Scientist: What surface does this antibody Fv cover on the flagellar assembly factor FliW from Candidatus Paracaedibacteraceae?

Target: MNCETLSIPMTNPHLSERRVIMPQGIIGFGDIQHYTLTPLVLGEGTGLFWELQSVEDMDTSFILMSLPRLKIGETTISDLDFAAAIKHLGINPGDVETYLIISIEMDARGEKTVTANIRAPFVFHSASNRGWQVVLSDPKYPMAQVI

Starting binder: VH: EVQLQQSGPELVKPGASVKMSCKASGYTFTRNDIHWVKQKPGQGLEWIGYIDPEDGETKYNEKFKGKATLTSDKSSSTAYMELSSLTSEDSAVYYCARGKLFAYWGQGTLVTVSA VL: DIVMTQSPATLSVTPGDRVSLSCRASQSILLNLHWYRQKSHESPRLLIKYVTLLASGIPSRFSGSGSGSDFTLSINSVEPEDVGVYYCQNLINNVATFGSGTKLEIK

Structure prediction before any mutation:
Amino acid sequence: MNCETLSIPMTNPHLSERRVIMPQGIIGFGDIQHYTLTPLVLGEGTGLFWELQSVEDMDTSFILMSLPRLKIGETTISDLDFAAAIKHLGINPGDVETYLIISIEMDARGEKTVTANIRAPFVFHSASNRGWQVVLSDPKYPMAQVI
Amino acid sequence: EVQLQQSGPELVKPGASVKMSCKASGYTFTRNDIHWVKQKPGQGLEWIGYIDPEDGETKYNEKFKGKATLTSDKSSSTAYMELSSLTSEDSAVYYCARGKLFAYWGQGTLVTVSA
Amino acid sequence: DIVMTQSPATLSVTPGDRVSLSCRASQSILLNLHWYRQKSHESPRLLIKYVTLLASGIPSRFSGSGSGSDFTLSINSVEPEDVGVYYCQNLINNVATFGSGTKLEIK
Repeated sequence: MNCETLSIPMTNPHLSERRVIMPQGIIGFGDIQHYTLTPLVLGEGTGLFWELQSVEDMDTSFILMSLPRLKIGETTISDLDFAAAIKHLGINPGDVETYLIISIEMDARGEKTVTANIRAPFVFHSASNRGWQVVLSDPKYPMAQVI
Repeated sequence: EVQLQQSGPELVKPGASVKMSCKASGYTFTRNDIHWVKQKPGQGLEWIGYIDPEDGETKYNEKFKGKATLTSDKSSSTAYMELSSLTSEDSAVYYCARGKLFAYWGQGTLVTVSA
Repeated sequence: DIVMTQSPATLSVTPGDRVSLSCRASQSILLNLHWYRQKSHESPRLLIKYVTLLASGIPSRFSGSGSGSDFTLSINSVEPEDVGVYYCQNLINNVATFGSGTKLEIK
């Protein structure tokens, strides 16, 4: 591969799309277990955003942000204690990718607000193609953190 | 397998009201909002509003407040739209579409307002 | 209120042409931009979601690009079945706003 390559357009989804099996689904969508995880490429380059899209229901889709070490306000992803929450799955916390579900809202003045659900991160174990939405019990973790 | 089946065409007189239906099947009806969209002949798509079938909450495009009333019936998995005080400007095809990403649409209900 | 402006209003092409359809939002909508095609006498069909992602079953000749407030749908080799009206749509806070549409027709 020539190293001056550069960015590759997202017109080839087979190179970037990954299969995800969620045995417990997303909260509110527990009956939907098969997804694809695809990075979103926006104009200035590959982004922080990903799509988790149901294979079973075209309308069920979640936008995620990959933030394993980023501070969000005063909270960092490394401060999330999800290790206890996934211990029963036999998966090492160091072996997962961590994502936050993102919502984009507009106020009455047209100001855009992006929020992240820190209370219930999505963890993906790429070696098994399995993912879980993990609910953190500490009330300091909000469901709608402005970022 | 997700389907939205709309009621048939309506020919109505000015000043009257009409109520049309959108019957959902192939999924849990209360999981998704139902949106309504207007399209006048030869023109574009105009969003009317949505209803949340779980709790009956609605939101309307300001243009359609007082014109459209959205309701739903959980037991029949059906959303409804009523248009009141009809004028010729209300002659259009009306679609229902399922929320989050309008990936599933009904076939449309043609309303013709004719003197 | 967000206004979605599409250009051109009509685009007449020959099969095999590469075409680009423009959509501009009156303010930044980030990645909440979706594209639909409506063929004559049919309901709209979702083509592209979140700016760049093809919906299920949509051919790879379609692609989307852009960010913020300026977006493009491209068809790299138009086929006769691509005739129709293309709408961009913003969907934020469960409120939808459609663009005015671009009619694609074959010469």

Colleague: It covers strands bearing hydrophobic L40, L42 and I104, and an acidic loop containing D57, M58 and D59. Binder residues are marked HC or LC for the heavy or light chain, and unmarked residues are the target's. Numbering is sequential along each chain. Every structure, gain, loss and neutral effect here is a computational estimate, not a measurement.

Scientist: Each mutant is compared with the best design so far, our reference. How would you classify HC G99Y: enhancing, neutral or detrimental?

Colleague: Enhancing, by prediction, so it becomes the reference. Like the glycine, this CDR-H3 tyrosine only grazes D59, and HC L101 stops packing against that residue. The contacts don't explain the gain.

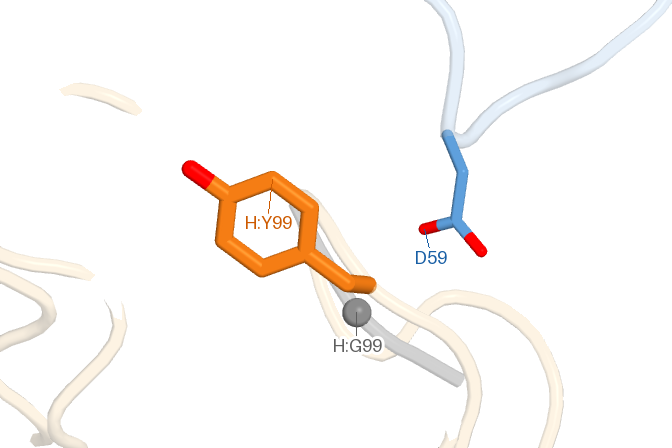
HC G99Y beside D59, with the old side chain gray, the new one orange and target residues blue. Each close-up shows one of several predicted models, with close polar atoms joined by dashes; a bond that most other predictions lack is treated as absent in the text.

Scientist: Do HC N32F, HC F102W and LC N93D together improve binding?

Colleague: No, they're predicted to be roughly neutral, so the reference stays. In CDR-H1, phenylalanine rests against F29 and D59, where asparagine only brushed D59. HC W102 keeps the backbone hydrogen bond to D59, and LC D93 in CDR-L3 keeps the contacts with E105 and M106. Elsewhere, contacts with G28 and K112 appear, while LC I2 leaves M106.

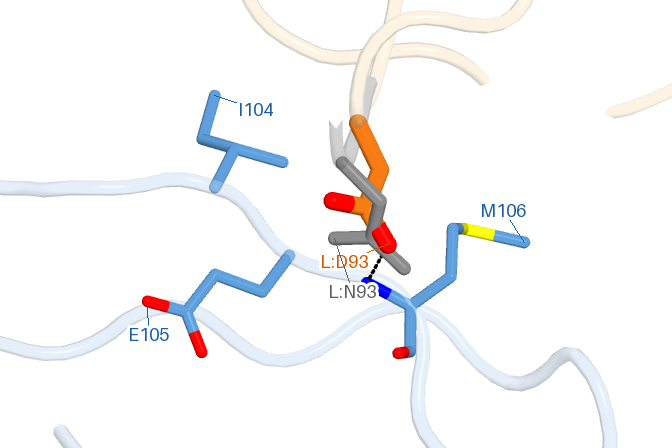
LC N93D with I104, E105 and M106.

Scientist: Can you tell me whether HC D52N, HC Y99G and LC N32T damage the interface?

Colleague: No, predicted binding benefits, and this becomes the reference, with glycine restored. LC T32 in CDR-L1 packs against I104, which asparagine hardly reached, and HC L101 settles back onto D59. HC position 52 has no steady target contact either way. Threonine's methyl group plausibly suits the hydrophobic I104, though no substitution is isolated here.

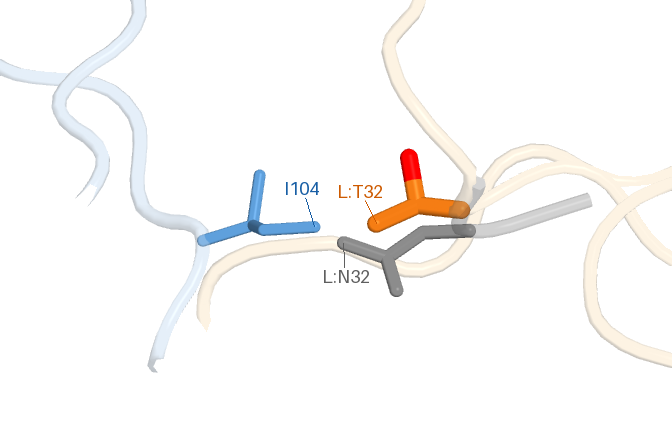
LC N32T beside I104.

Scientist: Would HC K100T be a step backward?

Colleague: No, in the model it's more like standing still, and lysine stays. This CDR-H3 position trades faint contacts with D59, S61 and F62 for a hydrogen bond to the D59 backbone. That bond may only repay the cost of stripping water from the hydroxyl.

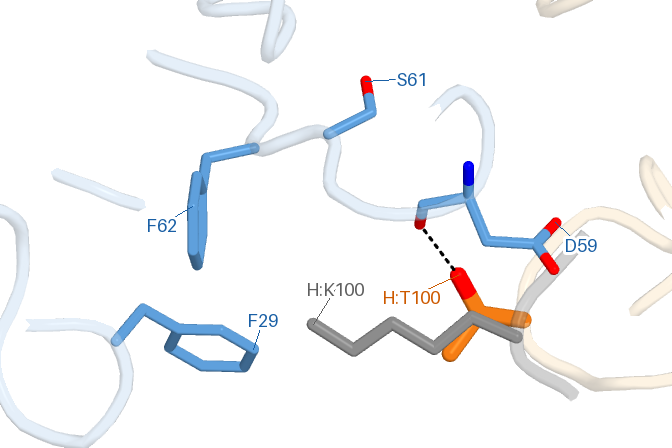
HC K100T with F29, D59, S61 and F62.

Scientist: Is LC T32S with LC T52N harmful or helpful to the complex?

Colleague: Very harmful, by prediction. Serine lacks threonine's methyl group and scarcely reaches I104. In CDR-L2, asparagine replaces light contacts along L40, V41 and L42 with a hydrogen bond to the V41 backbone, while LC Y50 comes off L40. Lost hydrophobic packing may outweigh the new bond, but either substitution could be responsible.

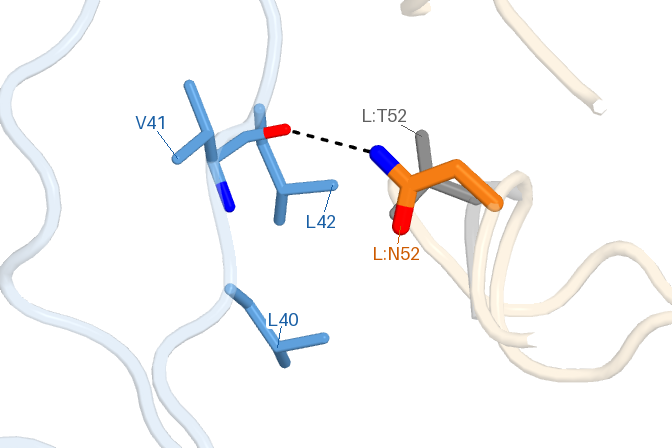
LC T52N with L40, V41 and L42.

Scientist: Is LC S28P enhancing, neutral or detrimental for affinity?

Colleague: Neutral, as computed, so serine stays. This CDR-L1 position hydrogen-bonds to K112 through its backbone, and proline preserves that, which may explain the tolerance even though LC L30 loses its packing against K112.

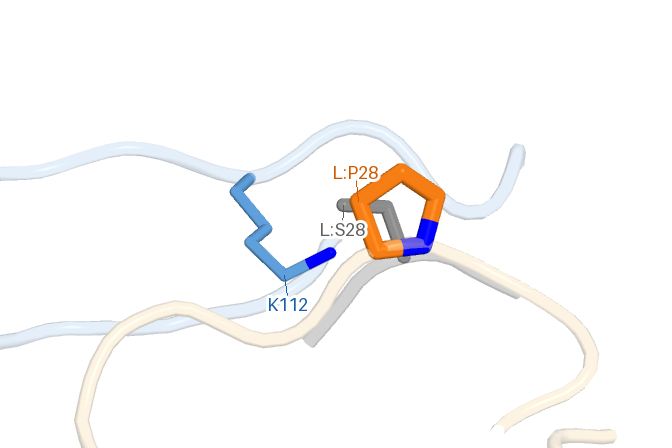
LC S28P beside K112.

Scientist: Does HC A103N improve binding?

Colleague: No, it makes predicted binding worse. Like alanine, this CDR-H3 asparagine lies against M58 and hydrogen-bonds to D59. However, HC L101 loses both its backbone bond and its packing with D59, and HC Y104 loses its bond to the M58 backbone. The larger side chain seems to unsettle its neighbors, despite gains elsewhere such as a salt bridge from HC R31 to D57.

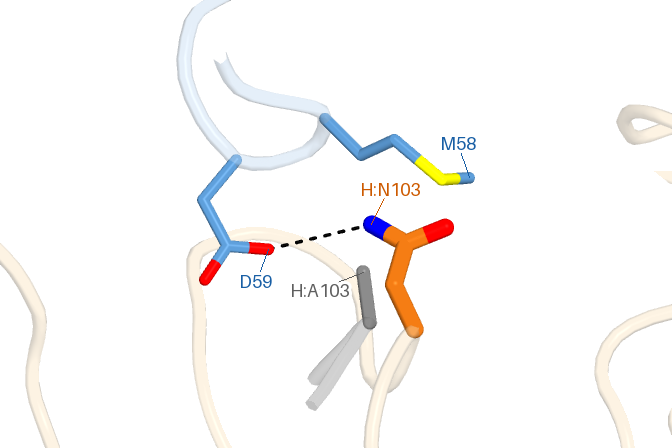
HC A103N with M58 and D59.

Scientist: Would HC G99N with LC T32R damage the interface?

Colleague: Yes, binding is expected to suffer greatly. The mutant can't be placed reliably on the target, so its contacts are unknown. A long, charged arginine may fit poorly where threonine met I104, but the loss of the flexible glycine near D59 could also matter.

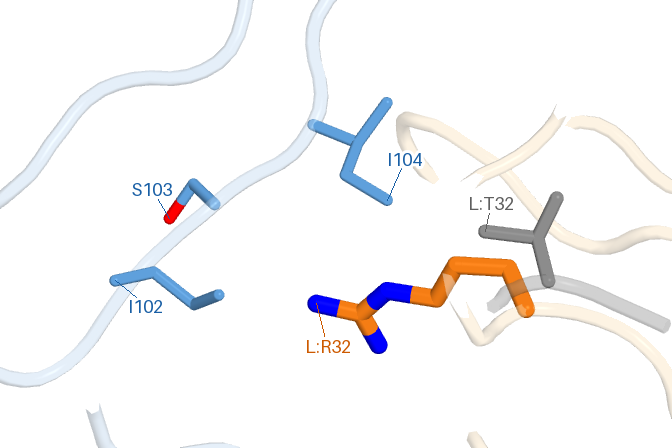
LC T32R with I102, S103 and I104.

Scientist: Would HC L101K with LC K49Y set the binder back?

Colleague: Yes, modelled binding worsens sharply. HC K101 gives up leucine's packing and backbone bond with D59 for a salt bridge to E51 and hydrogen bonds to Q53, S61 and the M58 backbone. In the framework, LC Y49 still contacts E51 and Q53 but cannot form lysine's salt bridge. LC S28 also loses K112, and LC Y50 loses L40. The new polar contacts apparently can't replace the original arrangement.

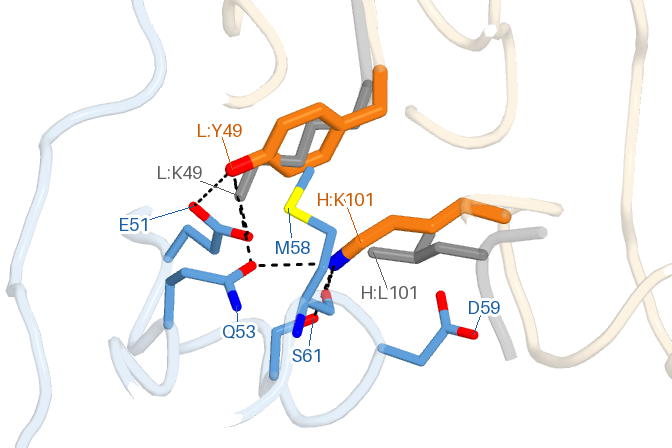
HC L101K and LC K49Y with E51, Q53, M58, D59 and S61.

Scientist: Is HC A103G with LC N93D harmful or helpful?

Colleague: Neither; the prediction is roughly neutral, and the reference stands. Glycine keeps the backbone bond to D59 but leaves M58, where LC L46 replaces LC S56 as a contact. HC L101 loses its backbone bond to D59. LC D93 still bonds to the M106 backbone, though it brings a negative charge near E105. These changes may be small or may offset each other.

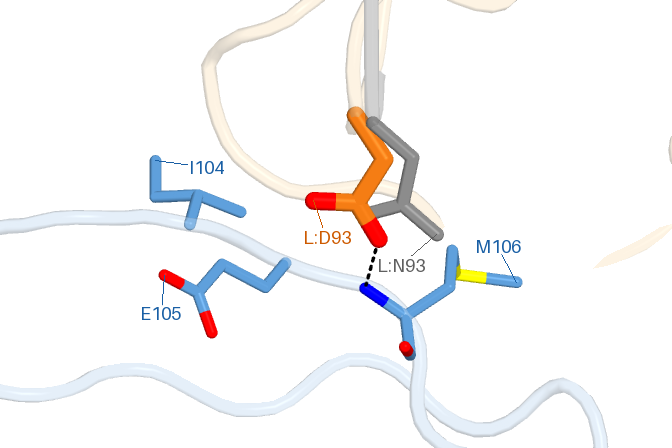
LC N93D with I104, E105 and M106.

Scientist: How would you classify the effect of HC A103V on affinity?

Colleague: Detrimental, in the prediction. Valine packs against M58 and D59, but alanine's backbone bond to D59 disappears, and HC L101 again loses both its contacts there. Together with the asparagine mutant, this suggests there is little room beyond a methyl group.

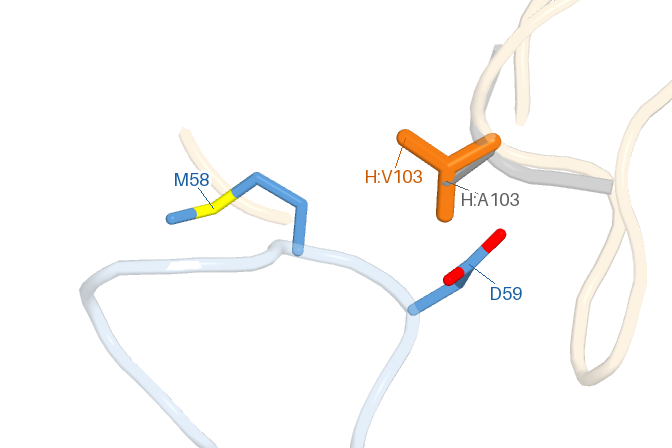
HC A103V with M58 and D59.

Scientist: Do HC R98E, HC L101G and HC A103D improve binding?

Colleague: No, predicted binding is far worse, and no dependable bound structure emerges. In the reference, HC R98 in CDR-H3 forms salt bridges with D57 and D59, and the other two residues hold the same loop. Two new carboxylates would probably repel that acidic loop, and glycine removes leucine's packing surface.

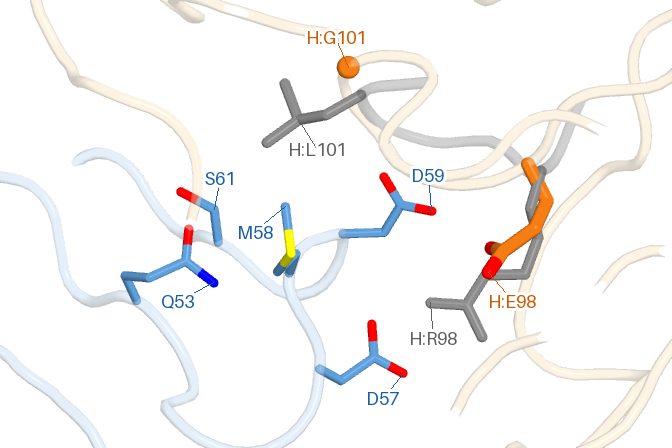
HC R98E and HC L101G, laid onto the earlier design's pose, with Q53, D57, M58, D59 and S61.

Scientist: Can you tell whether HC L101I, HC A103G and LC I92Y damage the interface?

Colleague: Yes, binding likely suffers, according to the model. HC I101 still packs against D59 but lacks the backbone bond, and HC G103 only skims M58 and D59. In CDR-L3, LC Y92 keeps I104 and M106 but loses E105. HC R98 and LC S56 also lose packing on the acidic loop, so a looser hold there may contribute.

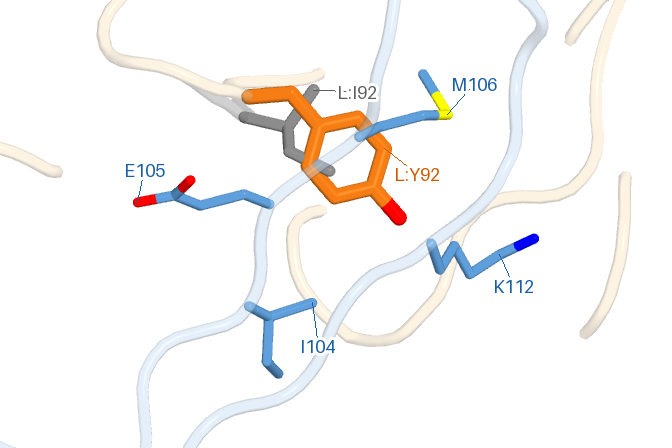
LC I92Y with I104, E105, M106 and K112.

Scientist: Would HC G99K with LC N93Q be a step backward?

Colleague: Yes, a large one in predicted binding. Despite its charge, lysine only grazes D59, as glycine did, and HC L101 stops packing there. Glutamine keeps the bond to the M106 backbone while its packing shifts from M106 to E105. These modest changes don't explain so large a drop.

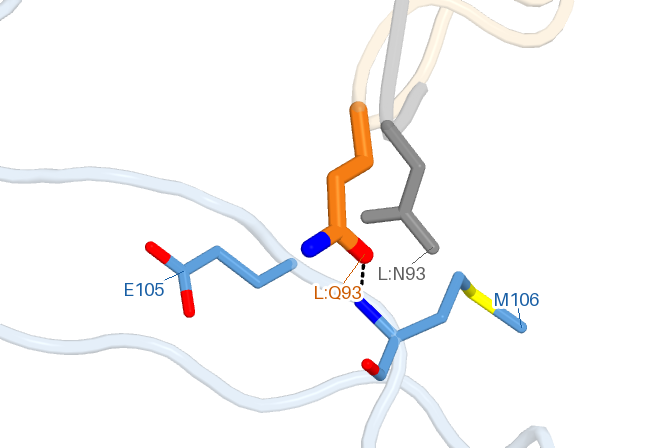
LC N93Q with E105 and M106.

Scientist: Is HC R98M with LC L53Y harmful or helpful?

Colleague: Very harmful, as computed, with no trustworthy placement on the target. Methionine cannot make arginine's salt bridges to D57 and D59, and tyrosine may crowd the spot where the CDR-L2 leucine met L40 and E51. Both mutants lacking this arginine fare badly, though neither changes it alone.

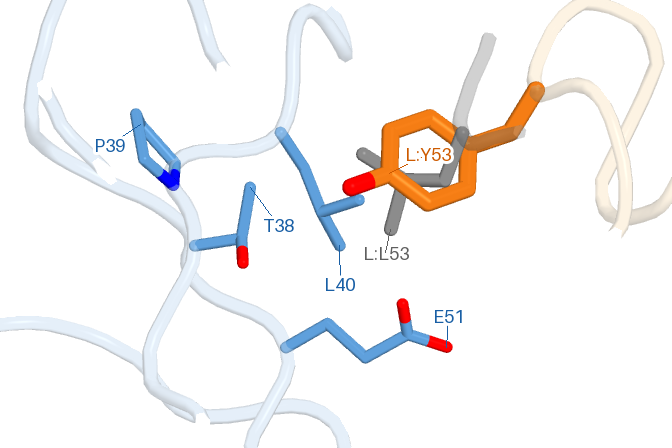
LC L53Y with T38, P39, L40 and E51.

Scientist: Is LC V51M with LC T52K enhancing, neutral or detrimental?

Colleague: Enhancing, by prediction, and it becomes the reference. Both old CDR-L2 residues only brushed the strand. Now methionine packs against L42, while lysine lies against L40 and hydrogen-bonds to the V41 backbone. LC Y50 trades L40 for a hydrogen bond to S61, and HC K100 gains packing with F29 and D59. Longer, flexible side chains plausibly close a gap, though their shares can't be separated.

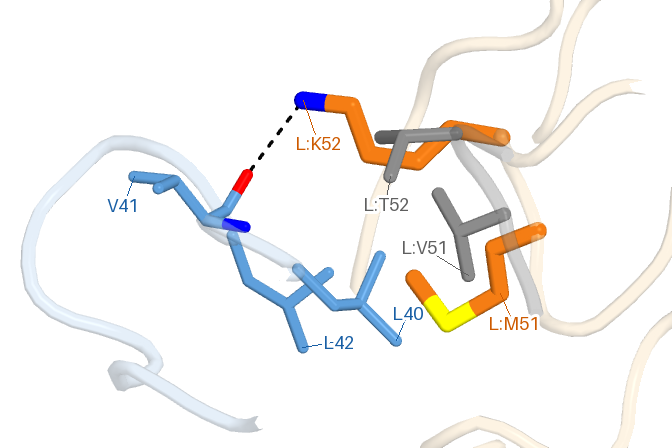
LC T52K and LC V51M with L40, V41 and L42.

Scientist: Which design is best overall?

Colleague: That last mutant, which carries HC D52N, LC N32T, LC V51M and LC T52K. It is predicted to be far better than the start, and its interface is modelled with confidence.

Final binder: VH: EVQLQQSGPELVKPGASVKMSCKASGYTFTRNDIHWVKQKPGQGLEWIGYINPEDGETKYNEKFKGKATLTSDKSSSTAYMELSSLTSEDSAVYYCARGKLFAYWGQGTLVTVSA VL: DIVMTQSPATLSVTPGDRVSLSCRASQSILLTLHWYRQKSHESPRLLIKYMKLLASGIPSRFSGSGSGSDFTLSINSVEPEDVGVYYCQNLINNVATFGSGTKLEIK

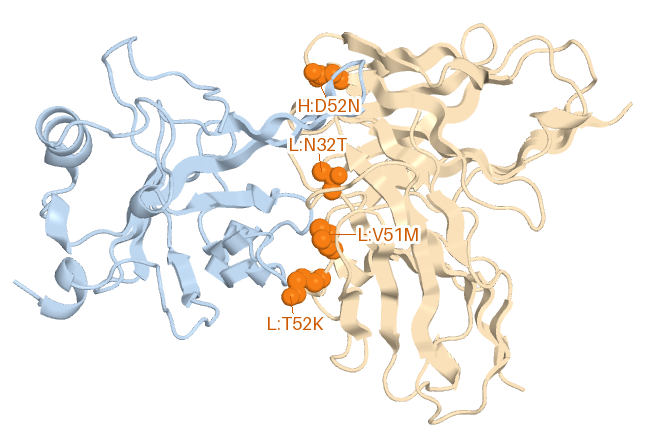
The whole final complex, with the target pale blue, the binder pale orange and side chains that differ from the start as orange spheres.

Scientist: So what does this target want from a binder?

Colleague: At the acidic loop, the predictions favor positive HC R98 against D57 and D59, leucine at HC 101, and a CDR-H3 backbone close enough to hydrogen-bond to D59, with HC Y104 covering M58. HC 103 does best small, since asparagine and valine each lower predicted binding on their own.

Along the strands, they favor nonpolar contact from LC L31, LC T32 and LC I92 around I104, a positive LC K49 beside E51, and long side chains at LC 51 and LC 52 reaching L42 and L40. Most of these preferences are inferred from combined substitutions or retained contacts.

They argue against acidic residues facing the acidic loop, and against mutants that shrink LC T32 or make it large and charged. An extra hydrogen bond is not enough by itself: the bond to the V41 backbone appears in both a much worse mutant and a better one, so the packing around it probably matters more.